# Changes to a minibinder against the lipoprotein Blc

The target was the outer membrane lipoprotein Blc from Sinimarinibacterium flocculans, and the starting binder was a helical protein of 70 residues.

Target sequence: MRTLWLCCILLLTACASAPKAPLPAPAQPLDVERFLGRWYIIANIPYIGERGDVGSYVEYHARDDGRIDDLYFFRDGSLHAPLEQMSGVAKIVDTTTNAHWKAQFFWPLWFSFHVLYVDEDYRHTLVGTPDRDLGWIYARTPQLDPATLDALFDRLVAAGYRREQFVMIPQRPAGASAP

Starting binder: SEELKKEYEEFKKLALKVIKLAKENGEYELYDYLDAIADNEDKLQMFFEAAPQNGYEQLKKFFKKIIKKN

Structure prediction before any mutation:
Amino acid sequence: MRTLWLCCILLLTACASAPKAPLPAPAQPLDVERFLGRWYIIANIPYIGERGDVGSYVEYHARDDGRIDDLYFFRDGSLHAPLEQMSGVAKIVDTTTNAHWKAQFFWPLWFSFHVLYVDEDYRHTLVGTPDRDLGWIYARTPQLDPATLDALFDRLVAAGYRREQFVMIPQRPAGASAP
Amino acid sequence: SEELKKEYEEFKKLALKVIKLAKENGEYELYDYLDAIADNEDKLQMFFEAAPQNGYEQLKKFFKKIIKKN
């Protein structure tokens, strides 16, 4: 019976940390091969290094070592600015879900993120962090219809985000693709 | 070498600015990570010397990007 006392004491000390509810995960383990390729960033809560980036997208490519090339493309402040790139490497931390990733763009810093949702056709993805202080809406196309976008935001709100945290990221028109 | 010392001093200057910006902007994971390295000259130098050369160029670009945008 003394073991329950120690559990109660530990719970009280854990409450000082004020943890958030667990992030949602995809209904099925993420199919990594289907997840590869280009994802346009439609909206995000920008990390300090992403502020003011426009026309942004990521590309994921399989590596021979079992990790993933994580290529971030962006334009500095204007869709007319040159396309720039930062190259990193990602690894999947939780192979049960394939939804918890870490990315490194420079040694030795690793950045954790979580895939919260991907639709059945792998055309729309939500990515976030446990504290809900960062988030991304990904799509295979640079524009989304309003109904699809609203549904994705509703999912983020249900996951504990506020819609006003997000900035819409300007994208070049479909068919005007740059390299 | 003189060239390496010059590169380190530039790196240190950029790193300290980014640490301050990270704290001011509530980027506490980045702040905690860099601050643990930067609050000791020996740790900061070890971090600089351990970075691969092409990794250093991308890290410098990242620091400059943060400084420019904030």
């Amino acid at each position: 019976m003394r073991t329950l006392w120690l559990c109660c004491i530990l719970l009280l000390t854990a409450c000082a940390s004020a943890p958030k509810a667990p992030l949602p995960a995809p209904a099925q383990p993420l199919d990594v091969e289907r997840f590869l390729g280009r994802w346009y960033i439609i909206a995000n809560i920008p990390y300090i290094g992403e502020r003011g980036d426009v026309g942004s997208y990521v590309e994921y490519h399989a590596r021979d070592d079992g990790r993933i090339d994580d290529l971030y493309f962006f334009r500095d402040g204007s869709l007319h600015a040159p396309l720039e790139q930062m190259s990193g490497v990602a690894k999947i931390v939780d192979t049960t879900t394939n939804a918890h990733w870490k990315a490194q763009f420079f040694w030795p810093l690793w950045f954790s993120f979580h895939v919260l949702y991907v639709d059945e056709d792998y055309r729309h993805t939500l990515v976030g962090t446990p504290d809900r202080d960062l988030g991304w809406i990904y799509a295979r196309t640079p524009q989304l219809d309003p109904a699809t976008l609203d549904a994705l935001f509703d999912r983020l709100v249900a996951a504990g985000y506020r819609r006003e945290q997000f900035v819409m990221i300007p994208q070049r028109p479909a068919g005007a693709s740059a390299p | 070498s003189e060239e390496l010392k010059k590169e380190y001093e530039e790196f240190k200057k950029l790193a300290l600015k980014v640490i301050k910006l990270a704290k001011e902007n509530g980027e506490y994971e980045l702040y905690d990570y860099l601050d643990a390295i930067a609050d000791n000259e020996d740790k900061l130098q070890m971090f600089f010397e351990a970075a691969p050369q092409n990794g250093y160029e991308q890290l410098k670009k990242f620091f400059k990007k943060i400084i420019k945008k904030n």

The site on Blc lay mostly in loops, with neighboring strands. It included the hydrophobic stretch F105 to L109, the loop bearing Y47, I48 and R51, and the acidic D53, D76 and D133. All structures and binding effects described here were computed, and none was measured.

## L to I at position 21, E to Q at position 27

Binder L21, in helix 1, had no consistent target contact, while loop residue E27 lay against target Y47 and I48. Predicted binding was about unchanged, so the starting design remained the running best. I21 grazed target I48, and Q27 kept only its contact with I48. Removing the negative charge apparently offered little in this pairing.

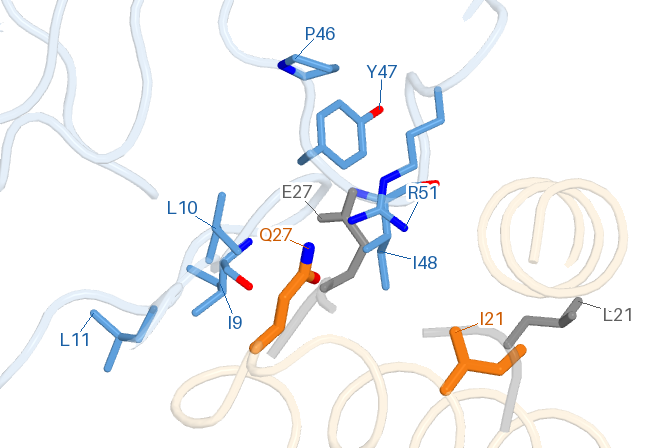
E to Q at position 27 and L to I at position 21 near target Y47 and I48, with old side chains gray, new ones orange and target residues blue. These views use one predicted model apiece and draw its polar contacts as dashes; the text goes by what most predictions agree on, which may be fewer bonds.

## F to Y at position 47, A to K at position 50

In binder helix 3, F47 rested on target W107 and P108, and A50 on W107. Once both changes were made, the modelled interaction was strengthened, and this candidate became the running best. Binder Y47 retained the ring contacts and added a hydrogen bond to the W107 backbone, while K50 lay against W107. The new hydroxyl and the longer lysine chain could each have helped.

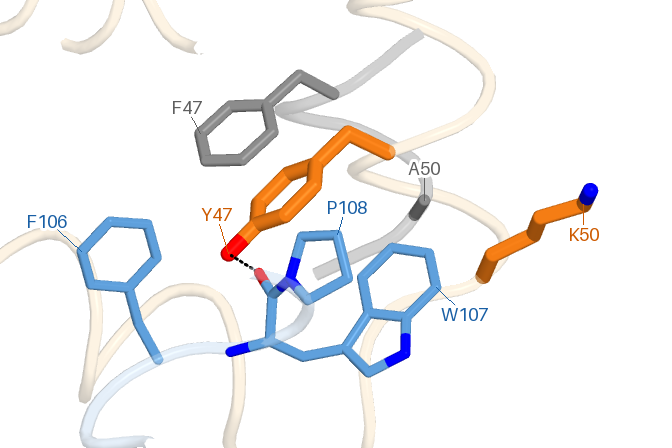
F to Y at position 47 and A to K at position 50 beside target F106, W107 and P108.

## P to F at position 52, F to D at position 62

Binder loop residue P52 touched target W107, and F62 in helix 4 sat among target Y47, M86, F105, F106 and F111. The candidate was predicted to be a far worse binder and was dropped. It could not be placed reliably on the target. Putting a carboxylate into that hydrophobic cluster was probably costly, although losing the proline may also have mattered.

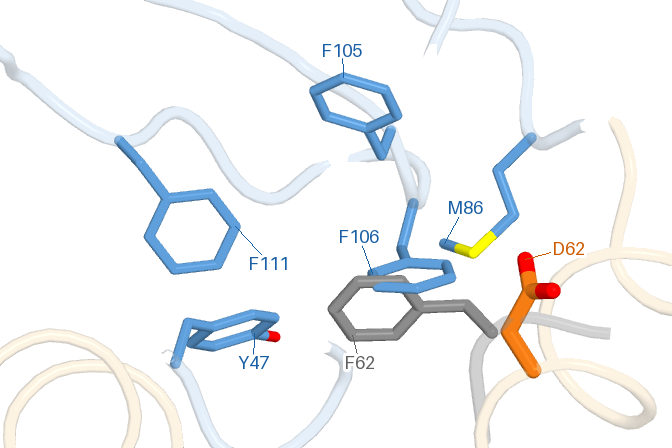
F to D at position 62 among target Y47, M86, F105, F106 and F111.

## L to F at position 21, F to R at position 62

Binder L21 now just brushed target I48, and F62 occupied its hydrophobic cluster. Predicted affinity seemed much lower than that of the running best. Again, no trustworthy bound arrangement emerged. With both charges faring badly at position 62, a need for a nonpolar side chain was the simplest inference, though each came with a second change.

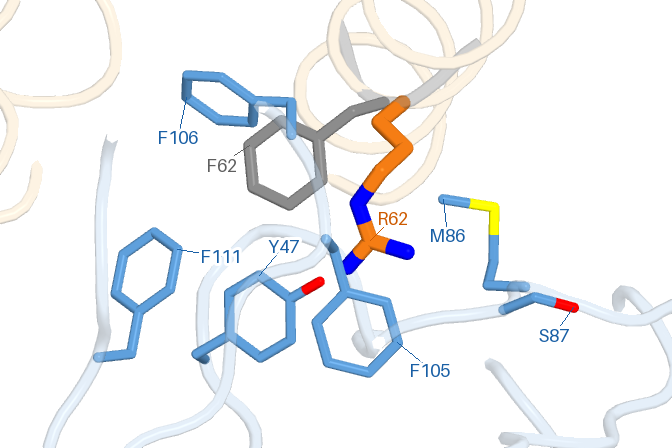
F to R at position 62 near target Y47, M86 and F106, with the variant laid onto the earlier design's pose.

## G to K at position 26, K to T at position 61

Binder G26 was a loop residue without lasting target contacts. K61, in helix 4, hydrogen-bonded to the backbone of target Q85 and leaned on M86. The changes weakened predicted binding and were not kept. Neither K26 nor T61 engaged the target consistently. Threonine was probably too short to reach the strand, and the loop may also have needed glycine's flexibility.

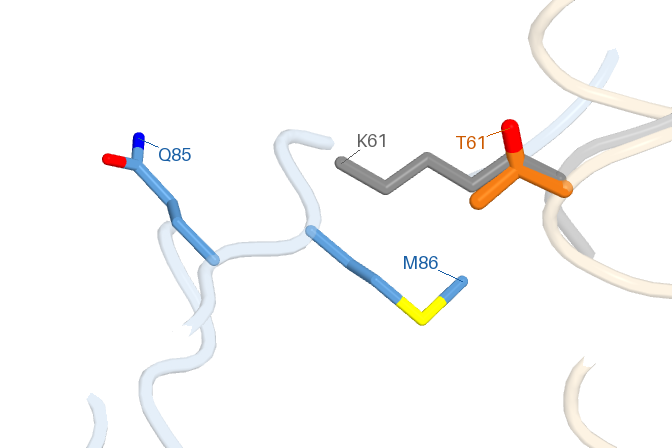
K to T at position 61 beside target Q85 and M86.

## E to R at position 27, L to S at position 59

Binder E27 lay on target Y47 and I48, and L59 in helix 4 on target F106. The computed verdict on binding was strongly favorable, making this the running best. R27 kept those contacts and formed a salt bridge with target D133. S59 still touched F106, which binder Y33 and L34 now also reached. Binder Q58 gained packing on target F105, while binder Y47 left target P108. Arginine plausibly supplied both a nonpolar stem and a complementary charge, and the small serine may have let helix 2 approach F106.

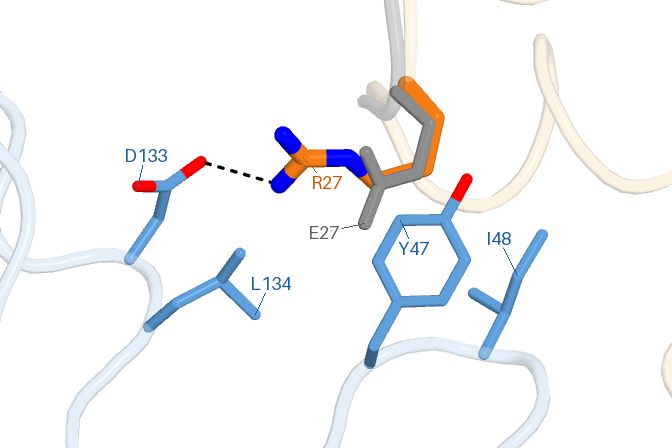
E to R at position 27 beside target Y47, I48, D133 and L134.

## R to Y at position 27, K to R at position 69

Binder R27 held the D133 salt bridge and lay on target Y47 and I48. K69, in helix 4, paired with target D53 and D76, rested on R51 and G52, and hydrogen-bonded to the R51 backbone. Predicted binding fell sharply, and the running best stood. Y27 kept the packing and hydrogen-bonded to the target P46 backbone, but lost the salt bridge. R69 kept its polar contacts without the packing. Either loss could have contributed.

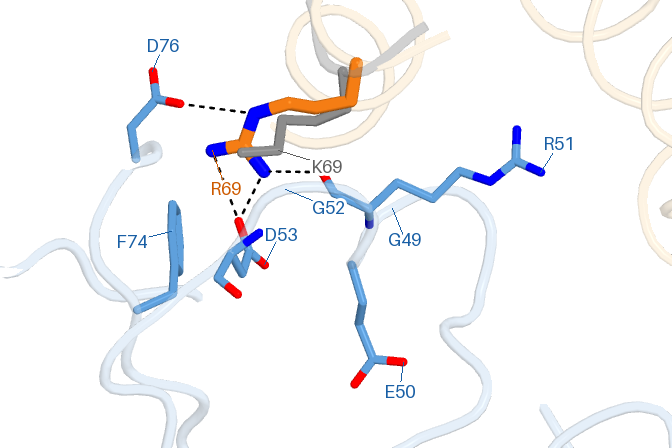
K to R at position 69 near target R51, G52, D53 and D76.

## L to F at position 30, P to M at position 52

Binder L30, in helix 2, touched target F106, and P52 touched W107. With these changes, the modelled interaction was badly undermined. F30 lay on target Y47 instead, binder R27 lost its contact with that residue, and M52 found no stable partner. Binder A51 also left W107. The bulkier ring may have displaced R27, while methionine may have loosened the loop.

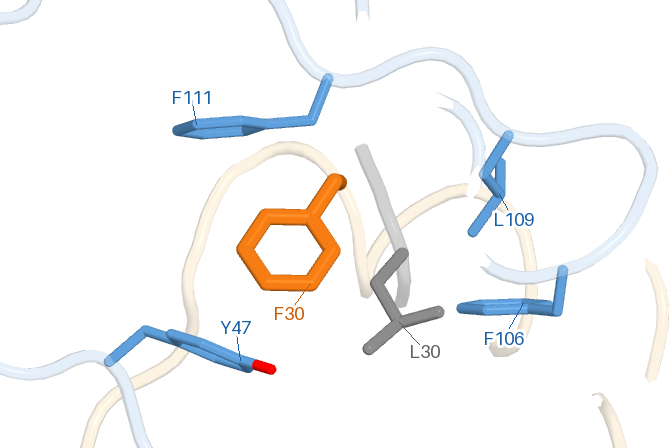
L to F at position 30 near target Y47, F106, L109 and F111.

## E to D at position 29, A to G at position 51

Binder E29, in helix 2, rested on target F111, and loop residue A51 on W107. The prediction marked this candidate as a much poorer binder. Neither D29 nor G51 held a regular contact, and binder F62 lost target F105. Shortening both side chains probably removed useful packing, and aspartate is also less suited to helices.

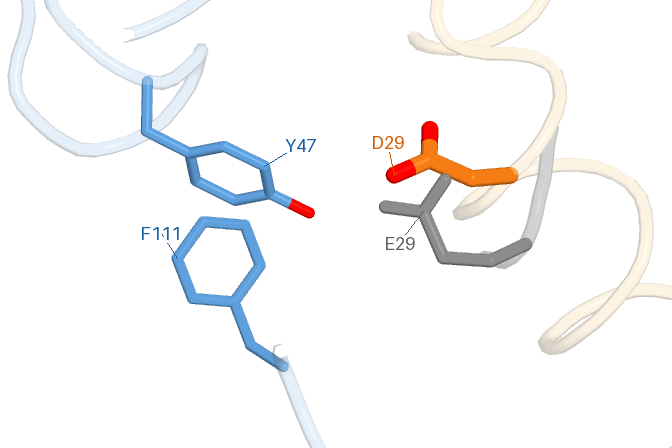
E to D at position 29 near target Y47 and F111.

## R to Q at position 27, A to I at position 51

Binder R27 contacted target Y47, I48 and D133, while A51 touched W107. Compared with the running best, expected affinity appeared lower. Q27 and I51 preserved the packing, but the salt bridge disappeared. This again suggested a role for positive charge at position 27, although the bulk of I51 remained another explanation.

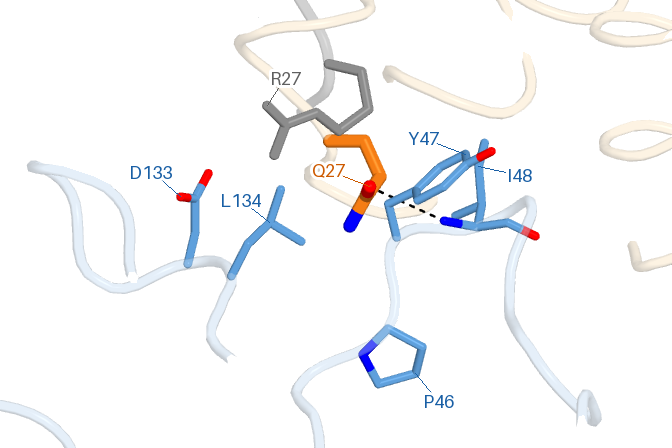
R to Q at position 27 beside target Y47, I48 and D133.

## E to R at position 29, L to Q at position 30

Binder E29 and L30 lay against target F111 and F106, respectively. Changing both greatly weakened computed binding. The binder shifted on the target, leaving R29 barely reaching target D133 and Q30 against T129. Binder R27 lost its packing and its salt bridge. A polar residue at position 30, or a competing arginine, may have unseated this region.

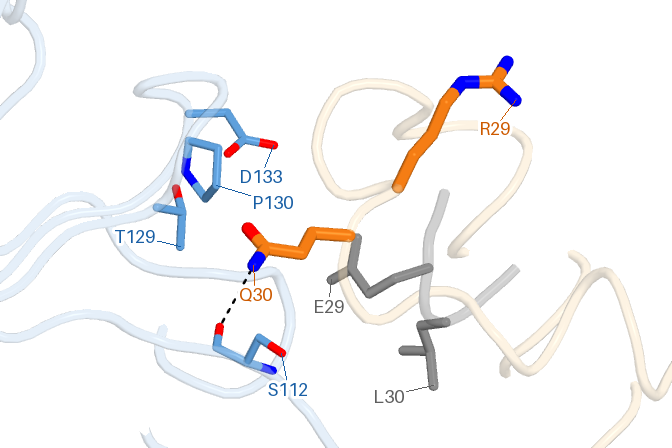
E to R at position 29 and L to Q at position 30 near target T129 and D133, with the old binder laid onto the new pose.

## E to D at position 29, N to Q at position 70

Binder E29 touched target F111, and the terminal N70 hydrogen-bonded to target R51 and the I48 backbone. The predicted verdict was strongly unfavorable. D29 lay on target Y47, Q70 only skimmed I48, and binder N25 lost its hold on I48 and R51. The longer amide may have misaligned the hydrogen bonds, but D29 had also featured in an earlier large decline.

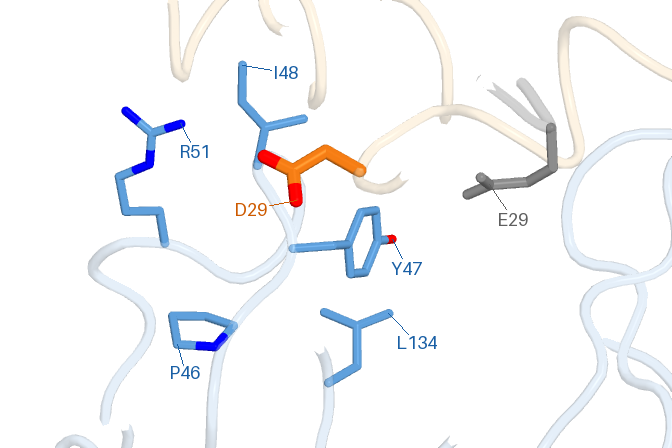
E to D at position 29 near target Y47 and I48, with the old binder laid onto the new pose.

## A to V at position 22, Y to G at position 47

Binder A22, in helix 1, grazed target I48. Binder Y47 lay on target F106 and W107 and hydrogen-bonded to the W107 backbone. Modelled binding decreased greatly. V22 had no persistent contact, G47 scarcely met W107, and binder R27 came away from target Y47 and I48. Losing the aromatic ring and putting glycine in a helix seemed the likeliest causes.

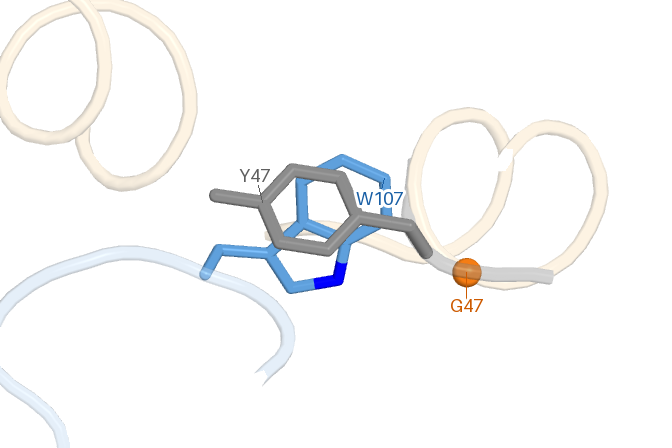
Y to G at position 47 beside target W107, with the old binder laid onto the new pose.

## K to I at position 50, S to I at position 59

Binder K50 rested on target W107, and S59 on F106. After both became isoleucine, the predicted interaction was much weaker. Each kept its partner, but binder Y33 and L34 lost target F106, and F62 lost F105. Those helix 2 contacts had appeared when serine replaced leucine, suggesting that bulk at position 59 crowded them out. I50 may have contributed too.

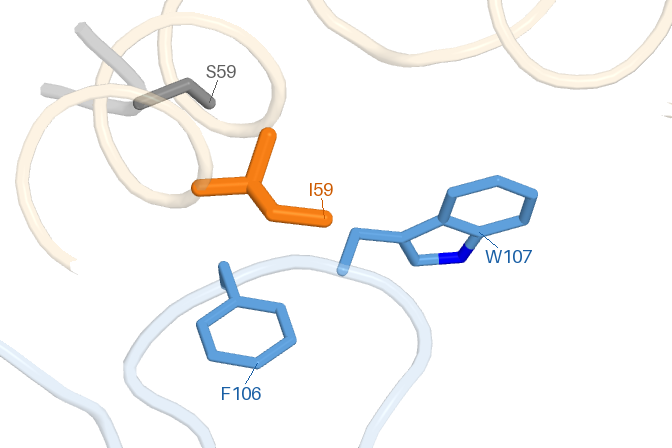
S to I at position 59 beside target F106 and W107.

## Y to F at position 33, Q to K at position 58

Binder Y33, in helix 2, lay on target F106, P108 and L109. Q58, in helix 4, touched target F105 and hydrogen-bonded to its backbone. This candidate was predicted to be a better binder and became the running best. F33 retained F106 and P108, while K58 hydrogen-bonded to the target S87 backbone instead. Binder Y47 regained target P108, and L34 lost F106. These exchanges did not clearly explain the gain, though dropping a hydroxyl may have suited the nonpolar surface.

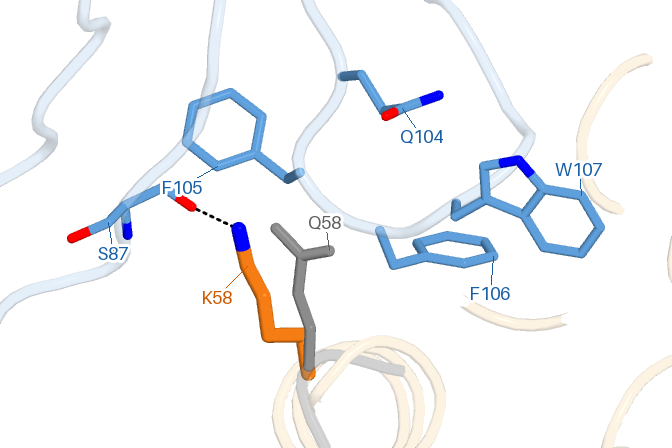
Q to K at position 58 near target S87, F105 and F106.

## The final design

The last candidate was the best overall, with a confidently modelled interface and far better predicted binding than the start. It carried R27, F33, Y47, K50, K58 and S59.

Final binder: SEELKKEYEEFKKLALKVIKLAKENGRYELYDFLDAIADNEDKLQMYFEKAPQNGYEKSKKFFKKIIKKN

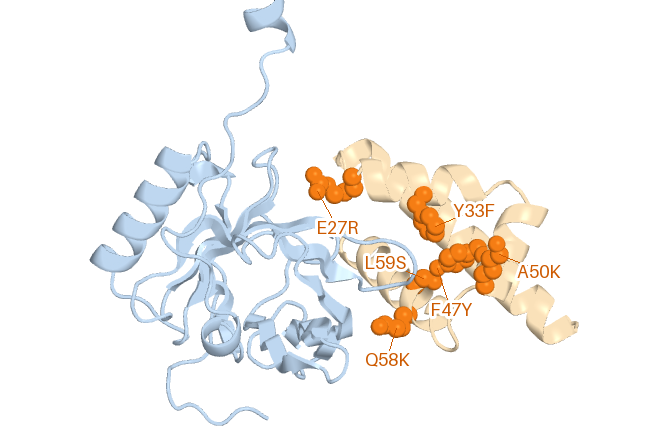
The whole final complex, with the target pale blue, the binder pale orange and side chains that differ from the start as orange spheres.

## What the predictions favored

Because changes came in pairs, preferences at single positions remained inferences. The predictions favored hydrophobic coverage of target F106 to L109 by binder L30, F33 and Y47, with F62 nestled among target Y47, M86, F105 and F106. A small residue at binder position 59 seemed to leave room for this packing, while K50, A51 and P52 lined target W107.

At the edges, they favored long positive side chains: binder R27 for target D133, K65, K68 and K69 for target D53 and D76, and K58 and K61 for the backbone at target S87 and Q85. Binder N25 and N70 supplied amides to target R51.

On this evidence, the things to avoid were charge at binder position 62, glycine at 47, bulk at 59, an uncharged residue at 27 and a shorter side chain at 61. Every tested replacement of E29, L30, A51 or P52 also accompanied weaker predicted binding.